Fitting a minibinder to a lipocalin-like protein

How does a small protein cover a surface that mixes oily side chains with charges and backbone groups? The oily parts reward burial, while polar groups need new partners for any water they give up. That is the problem posed by this site on a lipocalin-like domain-containing protein from Gemmatimonadaceae. The structures here are computed rather than measured, so every effect on binding is a prediction.

The target sequence: MHNDWLLGTWVLLRADPHLDFAPGVRMEFLAGGELRYHVDVGGRDQVIHLIYRIDGDMLHTDNPSAPHSLSVRIEHGAGDAMLLDFSGARAVFIRELGSAPEPPADPHIQ

The starting binder, 93 residues long: MEEIERVAEEVAEELEKRANNGEFDWERPEDMVEFVREKLGKVMDFDLELIRLGKKMIKIRAINNDLIVETYILRFILFGKLQYAVAVKVKKQ

Folding the sequences together gives this model.
């Protein structure tokens, strides 16, 4: 899996209303296939832990605690946007400031 | 109140698991109120109130004297699947 652009945290900008995303949703993609899905519940950050993999232009997700898999089309759009397509229903996420993948600050000259 | 905080967190976790397992009807939130009353009632009696916070969230407020346990239930879609997330706050006034 070599989609380095995806790593980091993404904030929902807009979505087809039928997708019914939670307010303030953030998606945090980590190396190694962990996806942390953040929702705000009564002022508390609740995290749903998922696993993911990318196969071509398809994002596959699964919940190891309550097996449920879904596959959506994913695209790295203009302006560093993450575009998701749920069989014609679309969502746009933008990267959270300071969350883009960065080289390590310390071990050698960047 | 360490015991009530611990029990409230356990109740919230169980409510979330059961809700995600389809055991509650969003159109009949009274069943979740009864669940919370029963579970918290093992520690002490609470007066419970259901409060709607828009279309996707409810709050169940449980009060005993100056102790308040607020359980928040959010219902949303997670990658095309209906999902619940539950959090709790314990306060003393």
């Amino acid at each position: 899996m070599h989609n380095d652009w995806l790593l980091g945290t993404w904030v929902l900008l807009r979505a087809d209303p039928h997708l019914d995303f939670a307010p303030g949703v953030r998606m945090e993609f980590l190396a190694g296939g962990e996806l942390r899905y953040h929702v705000d519940v009564g002022g508390r950050d609740q995290v749903i832990h998922l696993i993911y993999r990318i196969d071509g232009d398809m994002l596959h997700t699964d919940n190891p605690s309550a097996p449920h898999s879904l596959s959506v089309r994913i695209e790295h759009g203009a302006g560093d946007a993450m575009l998701l397509d749920f069989s014609g229903a679309r969502a746009v996420f933008i990267r959270e400031l300071g969350s883009a993948p960065e080289p390590p600050a310390d071990p050698h000259i960047q | 109140m360490e015991e009530i905080e611990r029990v409230a967190e356990e109740v919230a976790e169980e409510l979330e698991k059961r809700a995600n397992n389809g055991e509650f009807d969003w159109e009949r939130p009274e069943d979740m109120v009864e669940f919370v009353r029963e579970k918290l009632g093992k520690v002490m009696d609470f007066d419970l109130e259901l409060i709607r916070l828009g279309k996707k969230m409810i709050k169940i407020r449980a009060i005993n004297n100056d102790l308040i346990v607020e359980t928040y239930i959010l219902r949303f879609i997670l990658f095309g699947k209906l999902q619940y997330a539950v959090a709790v706050k314990v306060k003393k006034q």

The binder meets the target mainly through its third and fourth strands and the loop between them. Each candidate is made from the best design so far, called the reference, and compared with it. Replacements are always in the binder.

What does K55D/I77K do, reversing a loop charge and adding a positive charge to strand 3?

Result: Predicted affinity increases, and this candidate becomes the reference. Binder position 55 has no steady target contact in either form. Lys77, like the isoleucine before it, rests against target Asp20 and shares a backbone hydrogen bond with it, while binder Lys56 loses its hydrogen bond to the backbone of target Phe21. A positive charge beside Asp20 plausibly helps, but neither replacement can be credited alone.

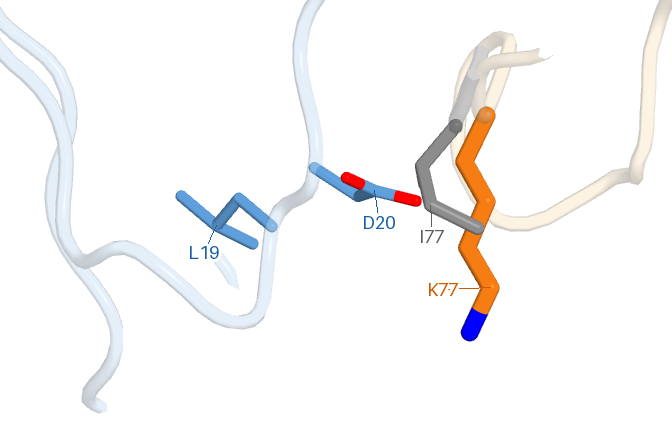
I77K beside target Leu19 and Asp20, with the old side chain in gray, the new one in orange and target residues in blue. Each close-up shows one of several predicted models, with close polar atoms joined by dashes; some don't hold up in repeat predictions, and the text doesn't count them.

How does F79W fare, enlarging the ring in the loop between strands 3 and 4?

Result: It is disfavored by the calculation. Phe79 sits in a largely hydrophobic pocket formed by target Met27, Leu35, Tyr37, Leu50, Thr61, Leu70 and Phe86. Tryptophan reaches target Leu84 and hydrogen-bonds to Thr61, but gives up Leu35, Tyr37 and Leu50. The new bond apparently cannot make up for a poorer fit.

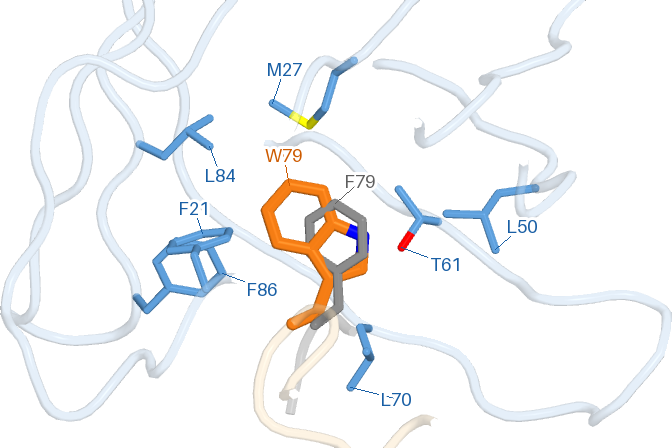
F79W among target Met27, Thr61, Leu70, Leu84 and Phe86.

What about F79Y, which adds a hydroxyl to the original ring?

Result: The modelled interface deteriorates sharply. Tyrosine loses target Tyr37 and Leu50, and binder Gln83 loses target Ile48. Burying a hydroxyl without a partner is costly, which may be the trouble here.

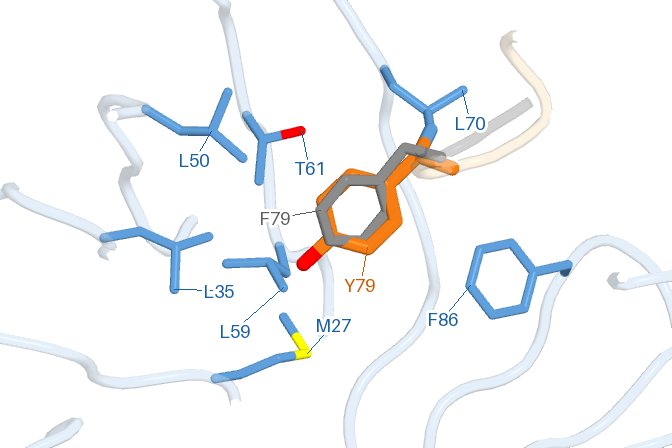
F79Y with target Met27, Leu35, Leu50, Thr61 and Phe86.

What happens when L74H puts a polar ring on strand 3?

Result: Predicted affinity decreases greatly. Leu74 lies against target Val39 and Val41, whereas histidine keeps Val41 and trades Val39 for Ala22. Binder Phe79 also loses target Tyr37, although binder Lys56 regains its bond to target Phe21. The valines seem better matched by an aliphatic side chain.

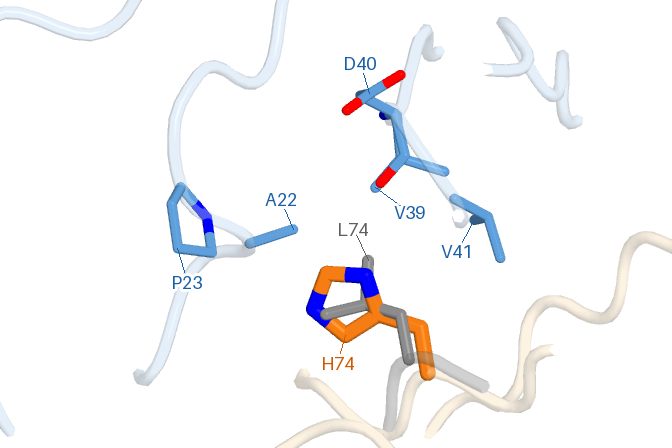
L74H near target Ala22, Val39 and Val41.

How does F76R/A87Y do, with a charge on strand 3 and a ring on strand 4?

Result: This candidate is far inferior by the score. In the reference, Phe76 covers target Ala22, Val39 and Ile48, and Ala87 fits against target Val41, Arg44 and Gln46. The candidate cannot be placed reliably on the target, so its contacts are unknown. Charge on an oily patch, crowding at position 87, or both could be responsible.

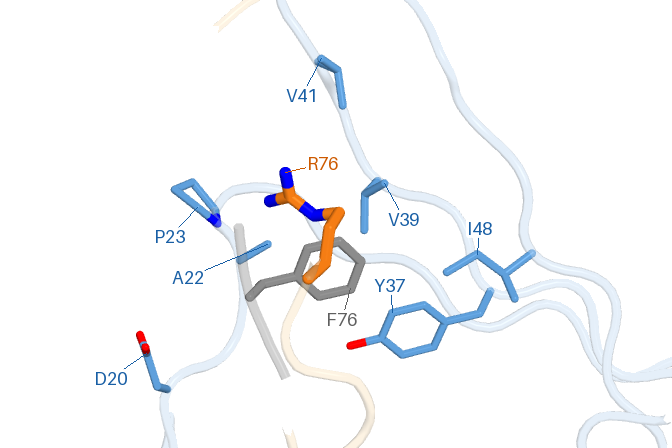
F76R with target Ala22, Tyr37, Val39 and Ile48.

What follows from F79Q, an amide in place of the loop's ring?

Result: It is predicted to be very harmful. No dependable bound arrangement emerges to compare with the pocket contacts of Phe79. Glutamine probably offers too little nonpolar surface for that site.

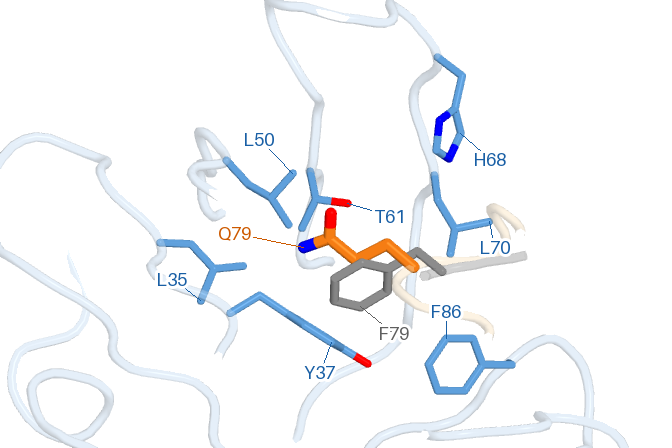
F79Q laid onto the reference's pose, among target Leu35, Tyr37, Leu50 and Phe86.

What is the effect of Q83H on strand 4?

Result: The modelled interface improves, and His83 joins Asp55 and Lys77 in the new reference. Both glutamine and histidine lean on target Ile48. A flat, rigid ring may cover it better, but the contacts do not explain the gain.

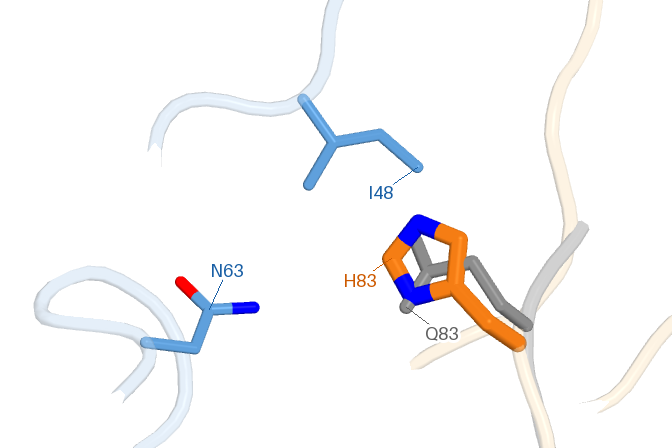
Q83H beside target Ile48 and Asn63.

What if F79I/A87G shrinks side chains in both the loop and strand 4?

Result: Predicted affinity decreases. Ile79 keeps target Met27, Tyr37, Thr61 and Phe86 but misses Leu35, Leu50 and Leu70. Gly87 loses target Arg44 and only grazes Val41 and Gln46. Binder Lys81 picks up target Leu70, yet packing thins at both replaced positions, and either could account for the decline.

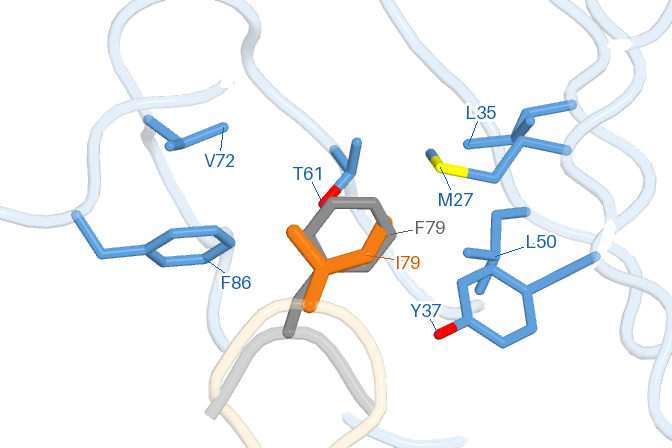
F79I among target Met27, Leu35, Tyr37, Leu50 and Phe86.

How does A85M/K89F fare, making strand 4 more hydrophobic?

Result: The calculation strongly disfavors it. Ala85 hardly reaches target Val39 and Val41, while methionine engages Val39, Gln46 and Ile48. Phe89 lies against target Gly42 and Arg44 but lacks the lysine's hydrogen bond to the Gly42 backbone, and binder Ala87 loses target Gln46. These losses may outweigh the added packing, though the two replacements cannot be separated.

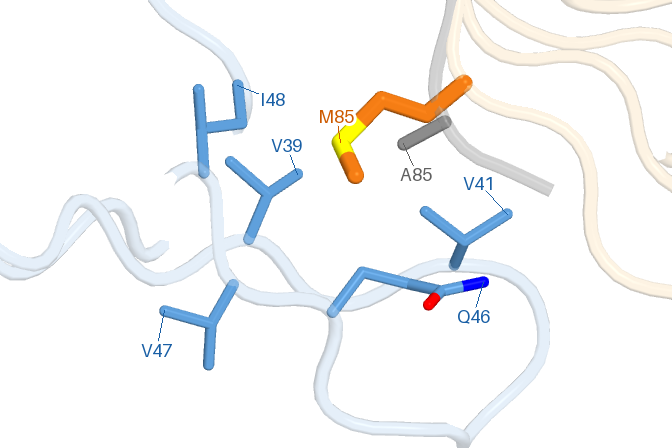
A85M with target Val39, Val41, Gln46 and Ile48.

What does K77Y do, exchanging a charge on strand 3 for an aromatic ring?

Result: There is a large decrease in predicted affinity. The backbone hydrogen bond to target Asp20 disappears, and tyrosine merely brushes target Asp20 and Tyr37. A side-chain replacement can thus cost a main-chain bond, perhaps by shifting the strand.

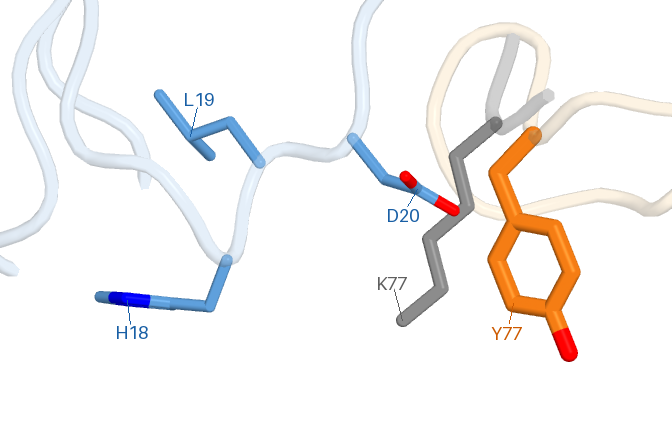
K77Y near target His18, Leu19 and Asp20.

And K77R, a different positive side chain at the same spot?

Result: It is predicted to be harmless, with no clear gain, so the reference keeps Lys77. Arginine preserves both the packing and the backbone bond with target Asp20, suggesting that either long, positive side chain suits this acidic neighbor.

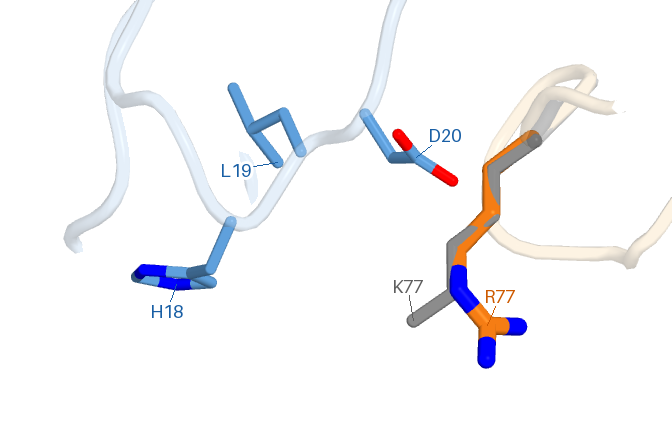
K77R near target His18, Leu19 and Asp20.

What happens when K81G removes a side chain early in strand 4?

Result: The candidate is inferior by the score. Lys81 rests against target His68, while glycine makes no lasting contact. The cost may come from that lost packing or from a more flexible backbone close to binder Phe79.

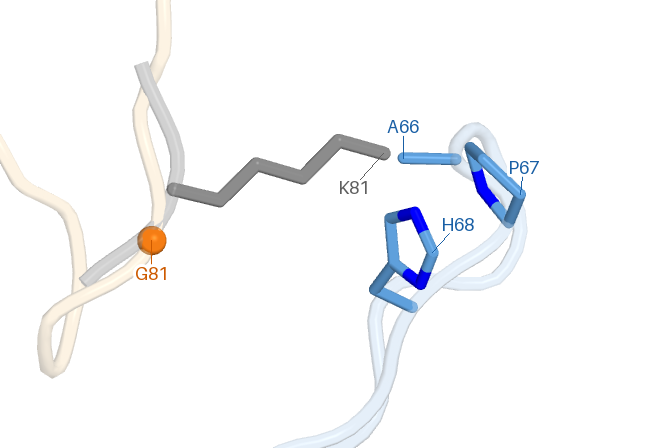
K81G with target Ala66, Pro67 and His68.

How does A87L, a larger hydrophobic residue on strand 4, compare?

Result: The modelled interface deteriorates. Leucine retains target Val41 and Arg44 but loses Gln46. Target Arg44 also loses its salt bridge with binder Glu9 and its hydrogen bond with the backbone of binder Val88. The extra bulk seems to disturb this polar network.

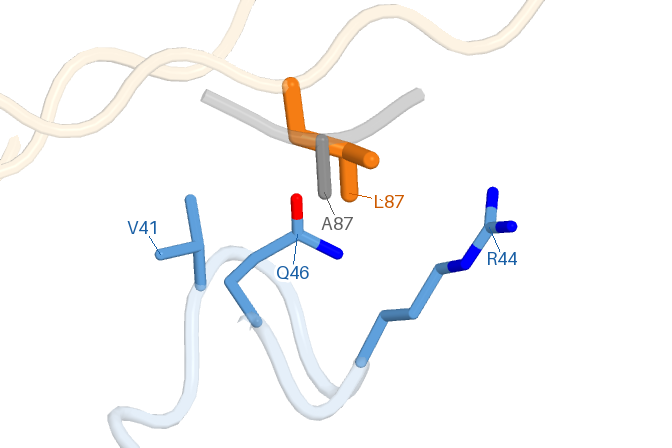
A87L beside target Val41, Arg44 and Gln46.

What comes of M57E/A85L, on strands 2 and 4?

Result: Predicted affinity is about unchanged, and neither replacement is carried forward. Met57 only skims target Asp40, Val41 and Gly42, whereas glutamate hydrogen-bonds to the Gly42 backbone. Leu85 reaches further than alanine, meeting target Val39, Val41, Gln46 and Ile48. However, binder Leu74 loses Val39 and binder Ala87 loses Gln46, so gains and losses may cancel.

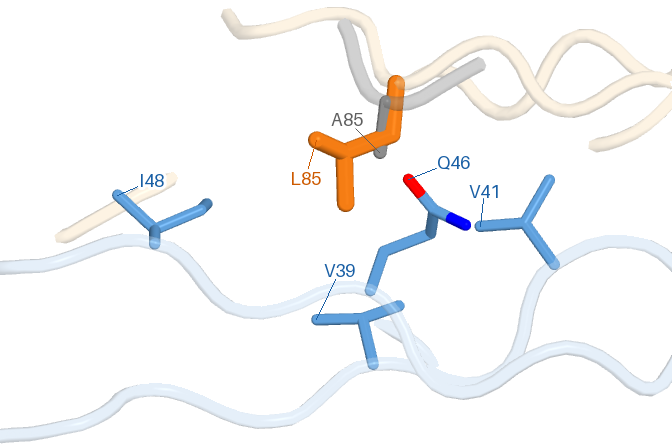
A85L among target Val39, Val41, Gln46 and Ile48.

What about L74F, a nonpolar ring on strand 3?

Result: It is heavily disfavored by the calculation. Like histidine, phenylalanine touches target Ala22 and Val41 and leaves Val39. Since polar and nonpolar rings behave alike, shape probably matters here beyond hydrophobicity alone.

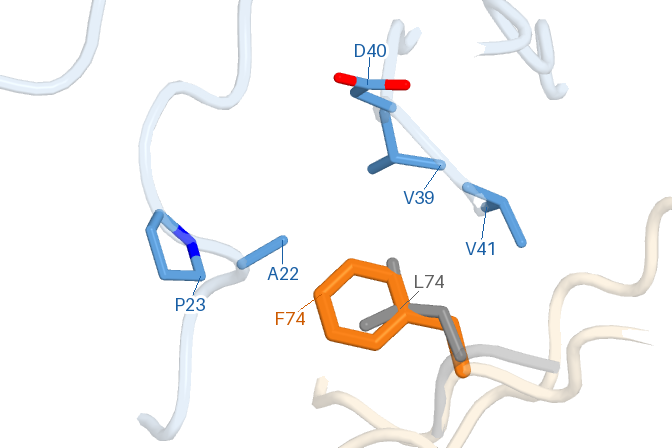
L74F near target Ala22, Val39 and Val41.

How does K56I/L74M do, removing a loop charge and putting an unbranched chain on strand 3?

Result: The pair is predicted to be harmful. Ile56 touches target Pro23 but forfeits the lysine's packing and salt bridge with target Asp20. Met74 keeps target Val39 and Val41 and adds Ala22. The lost salt bridge is a plausible cause, although methionine may contribute too.

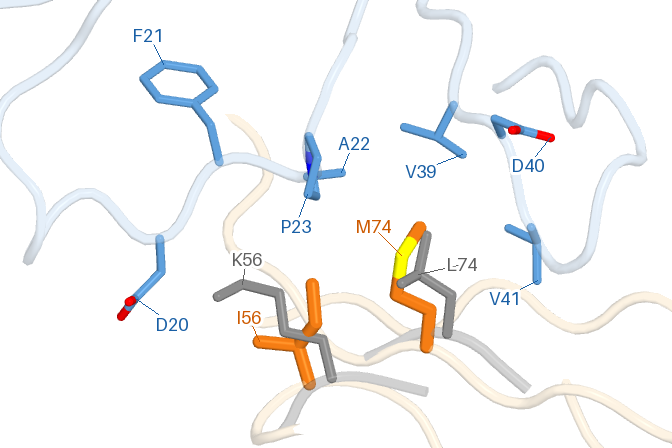
K56I/L74M with target Asp20, Ala22, Pro23, Val39 and Val41.

The best design overall is K55D/I77K/Q83H. It is far superior to the start by the score, and its interface is modelled with confidence.

Its sequence: MEEIERVAEEVAEELEKRANNGEFDWERPEDMVEFVREKLGKVMDFDLELIRLGDKMIKIRAINNDLIVETYILRFKLFGKLHYAVAVKVKKQ

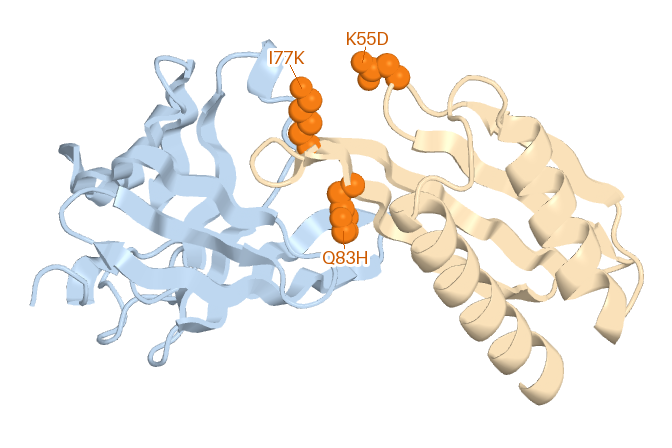
The final complex, with the target in pale blue, the binder in pale orange and the K55D/I77K/Q83H side chains as orange spheres.

The predictions favor a binder with a closely fitted hydrophobic center. Phenylalanine at position 79 suits the target's pocket better than the larger or more polar residues tried, and leucine at 74 suits target Val39 and Val41. Binder Phe76 and Leu78 cover target Tyr37 and Ile48, though neither is tested alone, and histidine is preferred to glutamine at 83.

Around that center, the favored design meets target Asp20 with Lys56 and with lysine at 77, where arginine serves about as well. It keeps Lys81 against target His68, Lys89 bonded to target Gly42, and a small Ala87 where binder Glu9 and Val88 hold target Arg44. The calculations argue against rings at 74, tyrosine at 77, glycine at 81 and bulk at 87, and more generally against adding hydrophobic contact at the expense of existing hydrogen bonds and salt bridges.